A serine on a short loop, with a tyrosine and a histidine nearby, marks the site studied here on a dienelactone hydrolase domain-containing protein from Campylobacterales.

The target's sequence: MKILVLTDIFGKVYLSNELINFTSNLNILDPYEDEKLFFLDEQEAYESFIKKCGHEKYFEKALNICKKENIDVILGFSAGGTVAWRLASLHLHNLKKVICFYPSLIRKYLQLEPKVNTNIFFAKYEKCFDTKQISNILLEKENIKVEISIYNHGFMNKKSKNYNNIAFENYLEKLKKMVFNI

The starting minibinder, 91 residues long: DKEFRKQVDKLSKKMIKKYEKLVPIEKLTPVELIEYFTKLFLGDNKEFIEYVKDLVADTTLSLYETFKFILRQIAKYGLENGIDVGEKVLN

Computed backbone of the complex, before any changes:
Amino acid sequence: MKILVLTDIFGKVYLSNELINFTSNLNILDPYEDEKLFFLDEQEAYESFIKKCGHEKYFEKALNICKKENIDVILGFSAGGTVAWRLASLHLHNLKKVICFYPSLIRKYLQLEPKVNTNIFFAKYEKCFDTKQISNILLEKENIKVEISIYNHGFMNKKSKNYNNIAFENYLEKLKKMVFNI
Amino acid sequence: DKEFRKQVDKLSKKMIKKYEKLVPIEKLTPVELIEYFTKLFLGDNKEFIEYVKDLVADTTLSLYETFKFILRQIAKYGLENGIDVGEKVLN
């Protein structure tokens, strides 16, 4: 079981040890690859993301990995969650499951149809779309399960101001069940 | 560069100081703030509105932090494209 993790805009430097050690067969992609970047605030992180990568290059990098490797599961957070959503709509024949946490740009890709079992865990609120409205649209599609959490955007990232330890523990347990019981 | 960044910071601070008192930020959504200030400074620029929505969607900014971020992006865009955003701040 090979898992591809797609980070948020903060990159793998900020990824928790529990997620890094989630399984022995884990590949982590972030926007910055071999650069280790430490950000003073989210504005600096986002400016670096756009300058060094951007949303389309992030998608292209993830797609290239999926073409070169036999990825069974994709797990994405925020910007990486949107990339995961887009990859779920492709015919990546080794791919078995996609898991998206608070996919930030999903409003732009509502026409896509997932070709594999896809779980979406939304934050309680999003700045740029109504999560209930979007969830209702997504639930009409095949291969999809949608849950709106009670937690704020970024709740799975220990370095986020919206981190929630209860959410992290509960969703980490849920992830173990979804991935290891395929 | 550092000089350009200083110009953006100066201009955005003036914009923030003027409009934080004039606009009831707490009564508006992030999308409404983006649309209002873009129309005010940059006209009907739909491409810019979608760009800033994308930026904001990836952040955990509060509503007030989002307001400041929007004005900084407008200041940056104006300076990059030779648009005199500063004239509207002074008037």

Every structure below, and every verdict on whether binding improves, weakens or holds, is computed rather than measured. Each design is built on the best one so far, the incumbent, and compared with it.

Problem: Binder Asp58, on helix 3, rests against the target's Ile9 and Tyr46 and hydrogen-bonds to its His55, Ser78 and Ser104. What does D58E do?

Solution: It is predicted to stabilize the complex greatly, and this design becomes the incumbent. Glu58 keeps the serine bonds and the packing, now lies against His55 instead of bonding to it, and reaches target Ala79, hydrogen-bonding to its backbone. The extra methylene probably lets the same charge settle better among these hydrogen-bond donors.

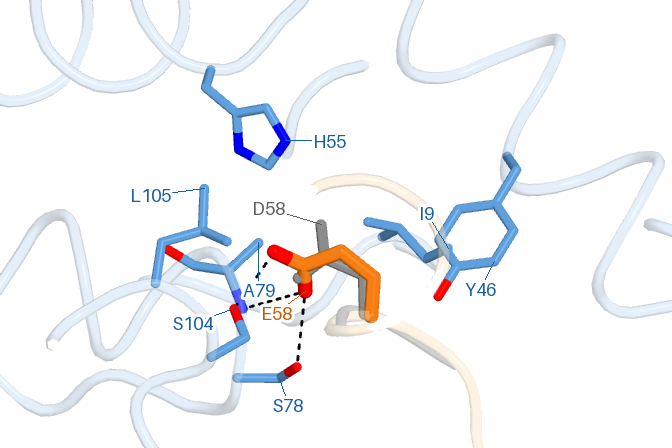
D58E with target Tyr46, Ser78, Ala79 and Ser104, showing the old side chain in gray, the new in orange and target residues in blue. Throughout, dashed lines are the polar contacts of just the one model drawn; the text follows the consensus of the predictions, so the two can differ.

Problem: Binder Leu55, also on helix 3, sits against the target's Tyr46 and Ile50. How does L55M fare?

Solution: This change is predicted to stabilize the complex and is carried forward. Met55 stays on Tyr46 but leaves Ile50. The contacts alone do not explain the gain, though an unbranched, flexible chain may fit the aromatic ring more comfortably.

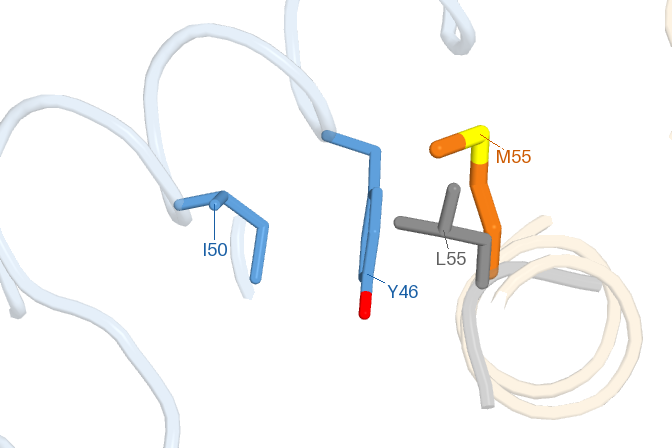
L55M beside target Tyr46 and Ile50.

Problem: In the binder's loop, Leu61 makes a backbone hydrogen bond with target Lys127, while Gln73 on helix 4 hydrogen-bonds to target Glu47. What follows from L61S+Q73R?

Solution: The pair is predicted to stabilize the complex, and both changes are kept. Ser61 retains the Lys127 bond and adds a backbone bond with target Glu42, whereas Arg73 only grazes target Gln43 and Glu47. Binder Met55 and Phe69 also gain contacts around Gln43. A small polar residue may suit the loop, but neither change is tested alone.

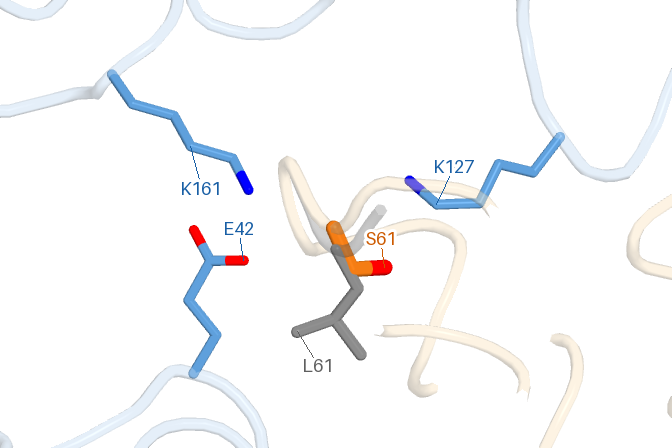
L61S with target Glu42, Lys127 and Lys161.

Problem: On binder helix 3, Tyr51 touches target Tyr46, and Lys53 lies against target Cys128 and the like-charged Arg107. What is the effect of Y51R+K53R?

Solution: Together they are predicted to destabilize the complex, so the incumbent stays. Arg51 scarcely reaches Tyr46. Arg53 gains a bond to the Cys128 backbone but still holds a positive charge near Arg107. Lost aromatic packing is a plausible cause, although the two changes cannot be separated.

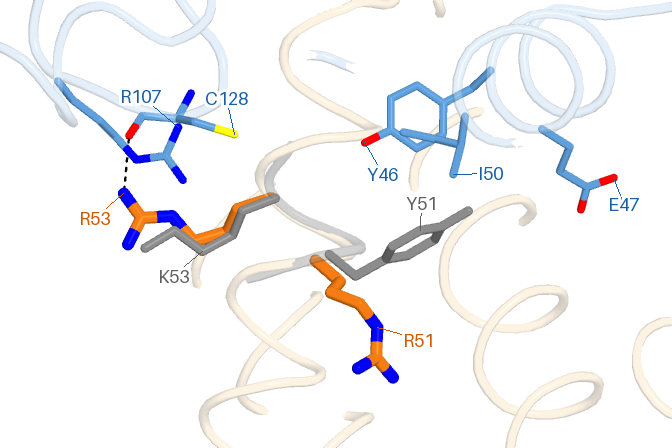
Y51R+K53R with target Tyr46, Arg107 and Cys128.

Problem: Binder Phe69, on helix 4, covers target Glu42 and Gln43 and has a backbone hydrogen bond with the latter. What happens with F69L?

Solution: Predicted stability is about the same, and Phe69 is retained. Leu69 keeps only the packing against Gln43, while the binder's loop exchanges some contacts for others. The aromatic ring appears dispensable.

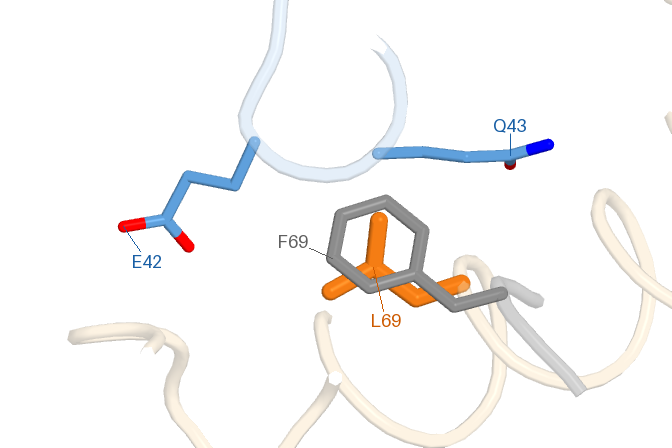
F69L beside target Glu42 and Gln43.

Problem: Binder loop residue Ser62 brushes target Lys161, and binder Arg73 makes only glancing contact with target Gln43 and Glu47. How does S62D+R73S compare?

Solution: Predicted to stabilize the complex, this design takes over as the incumbent. Ser73 hydrogen-bonds to Gln43, and binder Arg72 regains the salt bridge with Glu47 that it has in the starting design. Asp62 still only brushes Lys161. Less crowding between neighboring arginines could help, as could longer-range attraction between aspartate and lysine.

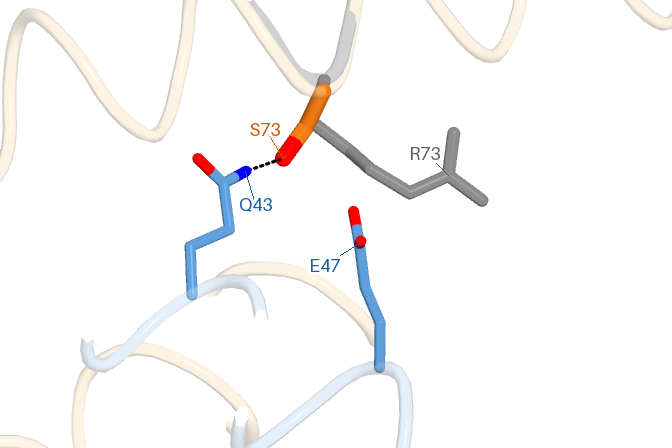
R73S beside target Gln43 and Glu47.

Problem: Binder Glu65, on helix 4, forms a salt bridge with target Lys161. What does E65I do?

Solution: The change is predicted to leave stability essentially unaltered and is not adopted. Ile65 has no lasting contact with the target, while the binder's loop gains hydrogen bonds to target Glu42 and Lys127. These may compensate, or the bridge may be worth little, as is common where water competes for charges.

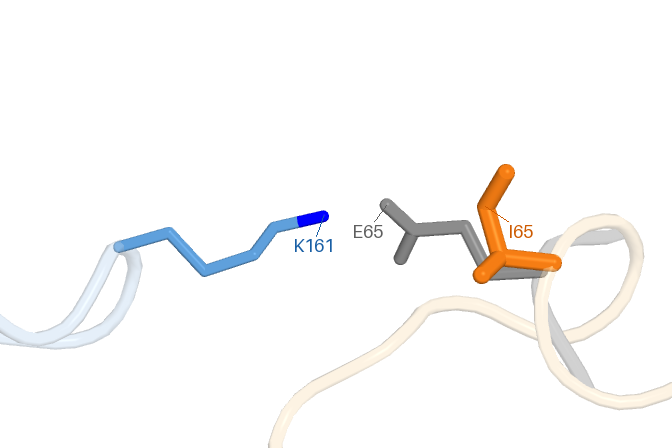
E65I with target Lys161.

Problem: Binder Ser61 now meets the target through a backbone hydrogen bond with Lys127. Where does S61N lead?

Solution: Asparagine is predicted to destabilize the complex, so serine stays. Asn61 keeps that bond and adds one to target Lys161, but binder Thr60 loses its backbone bond with Lys161 and swaps packing for a backbone bond at target Asn162. The larger side chain may unsettle the loop, consistent with the earlier gain in a design that replaces leucine here.

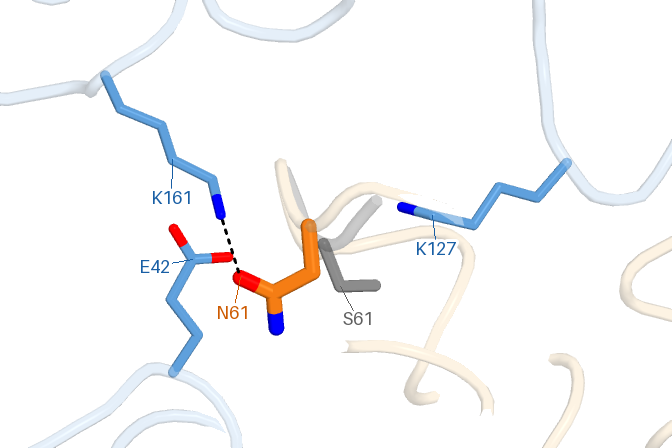
S61N among target Glu42, Lys127 and Lys161.

Problem: Binder Met55 leans on target Gln43 and Tyr46, and binder Glu58 bonds to target Ser78, Ala79 and Ser104. What comes of M55Y+E58Y?

Solution: These changes are predicted to destabilize the complex severely, and both are dropped. The binder can no longer be placed reliably, so no new contacts can be described. A bulky, neutral ring probably cannot replace the carboxylate at position 58, though Tyr55 may share the blame.

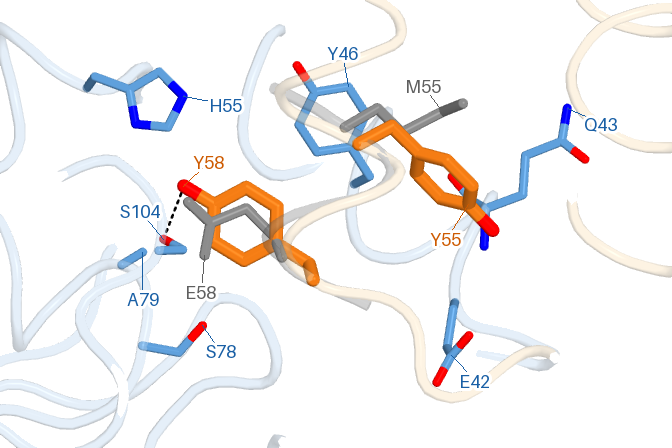
M55Y+E58Y with target Gln43, Tyr46, Ser78 and Ser104.

Problem: Binder Phe69 still lies across target Glu42 and Gln43. How does the polar replacement F69Q fare?

Solution: The complex is predicted to be about as stable as before, and the incumbent stands. Gln69 keeps the packing and backbone bond with Gln43 but gives up Glu42. As with leucine, touching Gln43 seems to be enough.

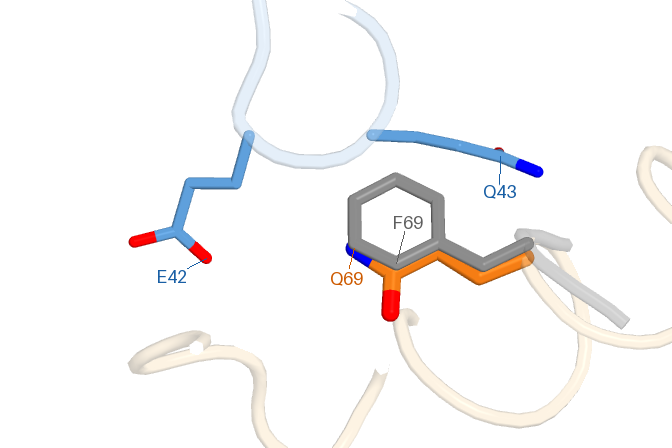
F69Q beside target Glu42 and Gln43.

Problem: On binder helix 3, Asp54 touches target Leu105 and forms salt bridges with target Arg107 and Lys108, while Ala57 rests on target Ser104. What does D54S+A57G do?

Solution: No real shift in stability is predicted, and neither change is kept. Ser54 only skims the target, and Gly57 retains just a backbone bond with target His153. Binder Glu50 picks up a salt bridge with Lys108, which may offset the losses.

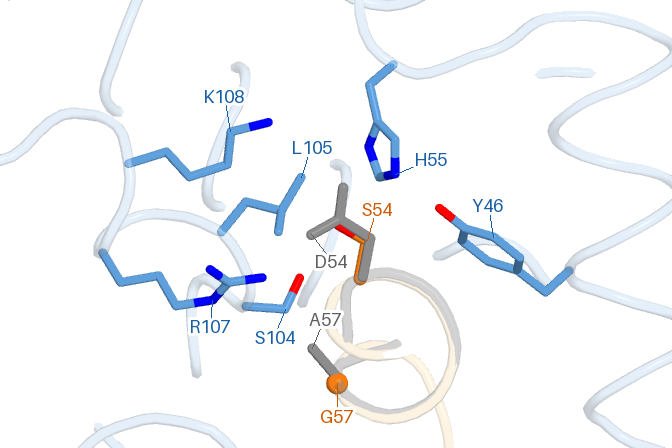
D54S+A57G with target Ser104, Leu105, Arg107 and Lys108.

Problem: In the incumbent, Arg5 on helix 1 pairs with target Glu44, and Phe69 contacts target Glu42 and Gln43. What is the result of R5L+F69I?

Solution: Predicted stability holds roughly level, leaving the incumbent in place. Leu5 makes no persistent target contact, and Ile69 sits against Gln43. This suggests that the salt bridge contributes little, and it fits the tolerance already seen at position 69.

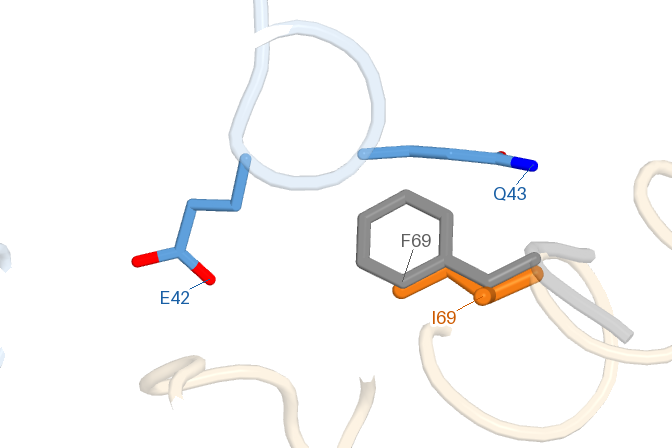
F69I beside target Glu42 and Gln43.

Problem: Binder Pro30, on helix 2, lies against target Lys127. What happens with P30L?

Solution: Leucine is predicted to destabilize the complex and is set aside. Leu30 still touches Lys127, but binder Val31 loses its contact with target Cys128. Leucine's particular shape may nudge this part of the helix out of position.

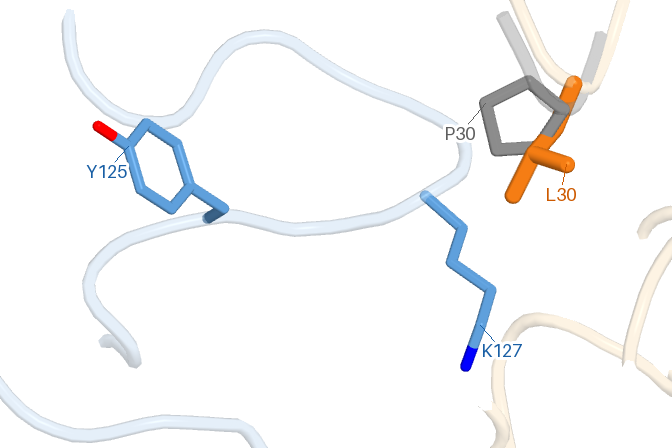
P30L with target Tyr125 and Lys127.

Problem: Binder Arg5 has its salt bridge with target Glu44. How does R5Y compare?

Solution: The change is predicted to be about neutral, so Arg5 remains. Tyr5 finds no regular partner on the target, and binder Lys76 loses its bridge with target Glu47. Again, these charge pairs seem to matter little.

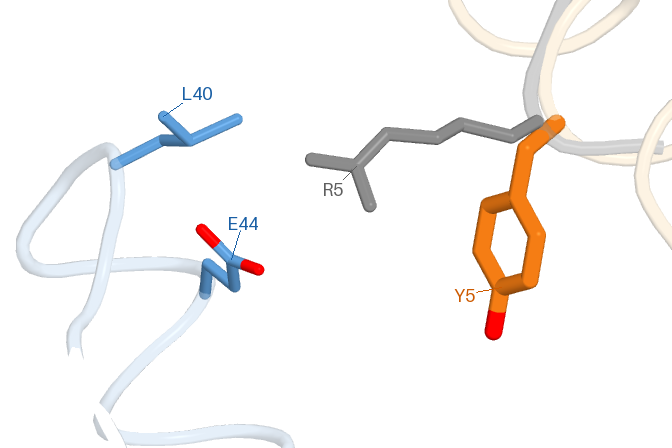
R5Y with target Leu40 and Glu44.

Problem: Binder Lys53 touches target Cys128 close to the positive Arg107. On helix 4, binder Arg72 rests on target Gln43 and forms a salt bridge with target Glu47. What follows from K53M+R72L?

Solution: The combination is predicted to destabilize the complex and is discarded. Met53 and Leu72 preserve the packing, but the bridge from position 72 disappears, as does the one between binder Arg5 and target Glu44. These losses may outweigh any relief from repulsion at Arg107, though neither change is isolated.

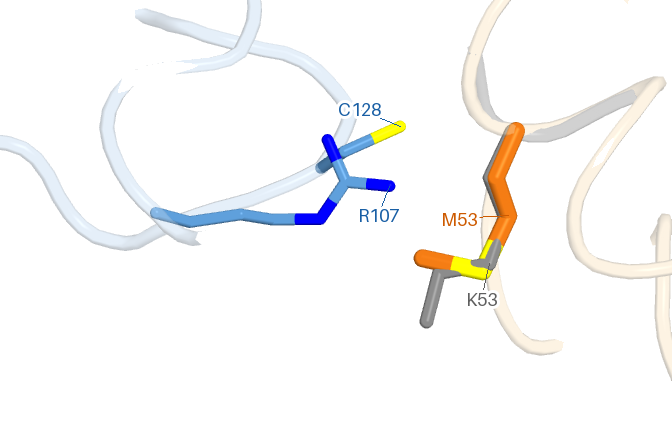
K53M beside target Arg107 and Cys128.

Problem: Binder Pro30 contacts target Lys127 through its small ring. What does P30Y do?

Solution: Tyrosine is predicted to leave the complex about equally stable, and proline is retained. Tyr30 lies against Lys127, and the other contacts persist. Size alone is therefore unlikely to explain leucine's result, which may instead reflect the lost contact of binder Val31.

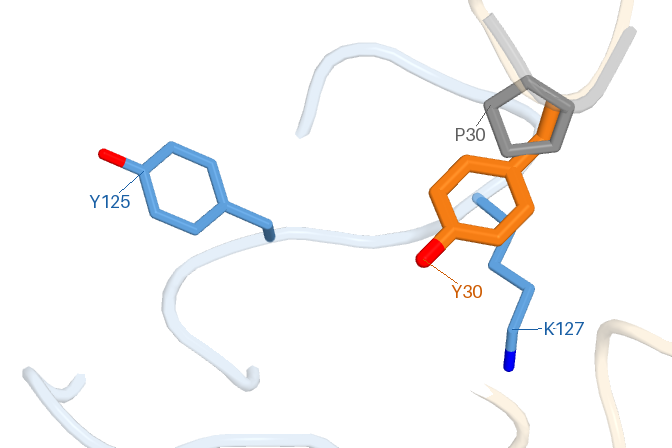
P30Y with target Tyr125 and Lys127.

The best design overall carries L55M+D58E+L61S+S62D+Q73S. Together these changes are predicted to stabilize the complex greatly relative to the start, and the interface is modelled with confidence.

Its sequence: DKEFRKQVDKLSKKMIKKYEKLVPIEKLTPVELIEYFTKLFLGDNKEFIEYVKDMVAETTSDLYETFKFILRSIAKYGLENGIDVGEKVLN

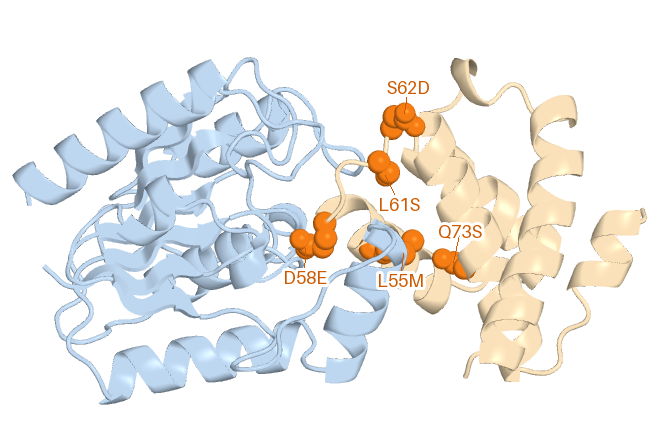
The whole final complex, with the target in pale blue, the binder in pale orange and side chains that differ from the start as orange spheres.

Above all, the predictions favor glutamate at binder position 58, long enough to engage the target's Ser78, Ser104 and Ala79 backbone. Beside it on helix 3, they favor methionine at 55 against target Tyr46. The binder's loop at 59 to 61 hydrogen-bonds with target Glu42, Lys127 and Lys161, and does best with a small serine at 61. Aspartate at 62 and serine at 73 are favored as a pair, with Arg72 bridging to target Glu47.

Binder positions 5, 65 and 69 tolerate the replacements tried, as do 54 and 57 together, and position 30 accepts proline or tyrosine. The predictions argue against leucine at 30, asparagine at 61, the pairs Y51R+K53R and K53M+R72L, and most strongly against placing tyrosines at both 55 and 58.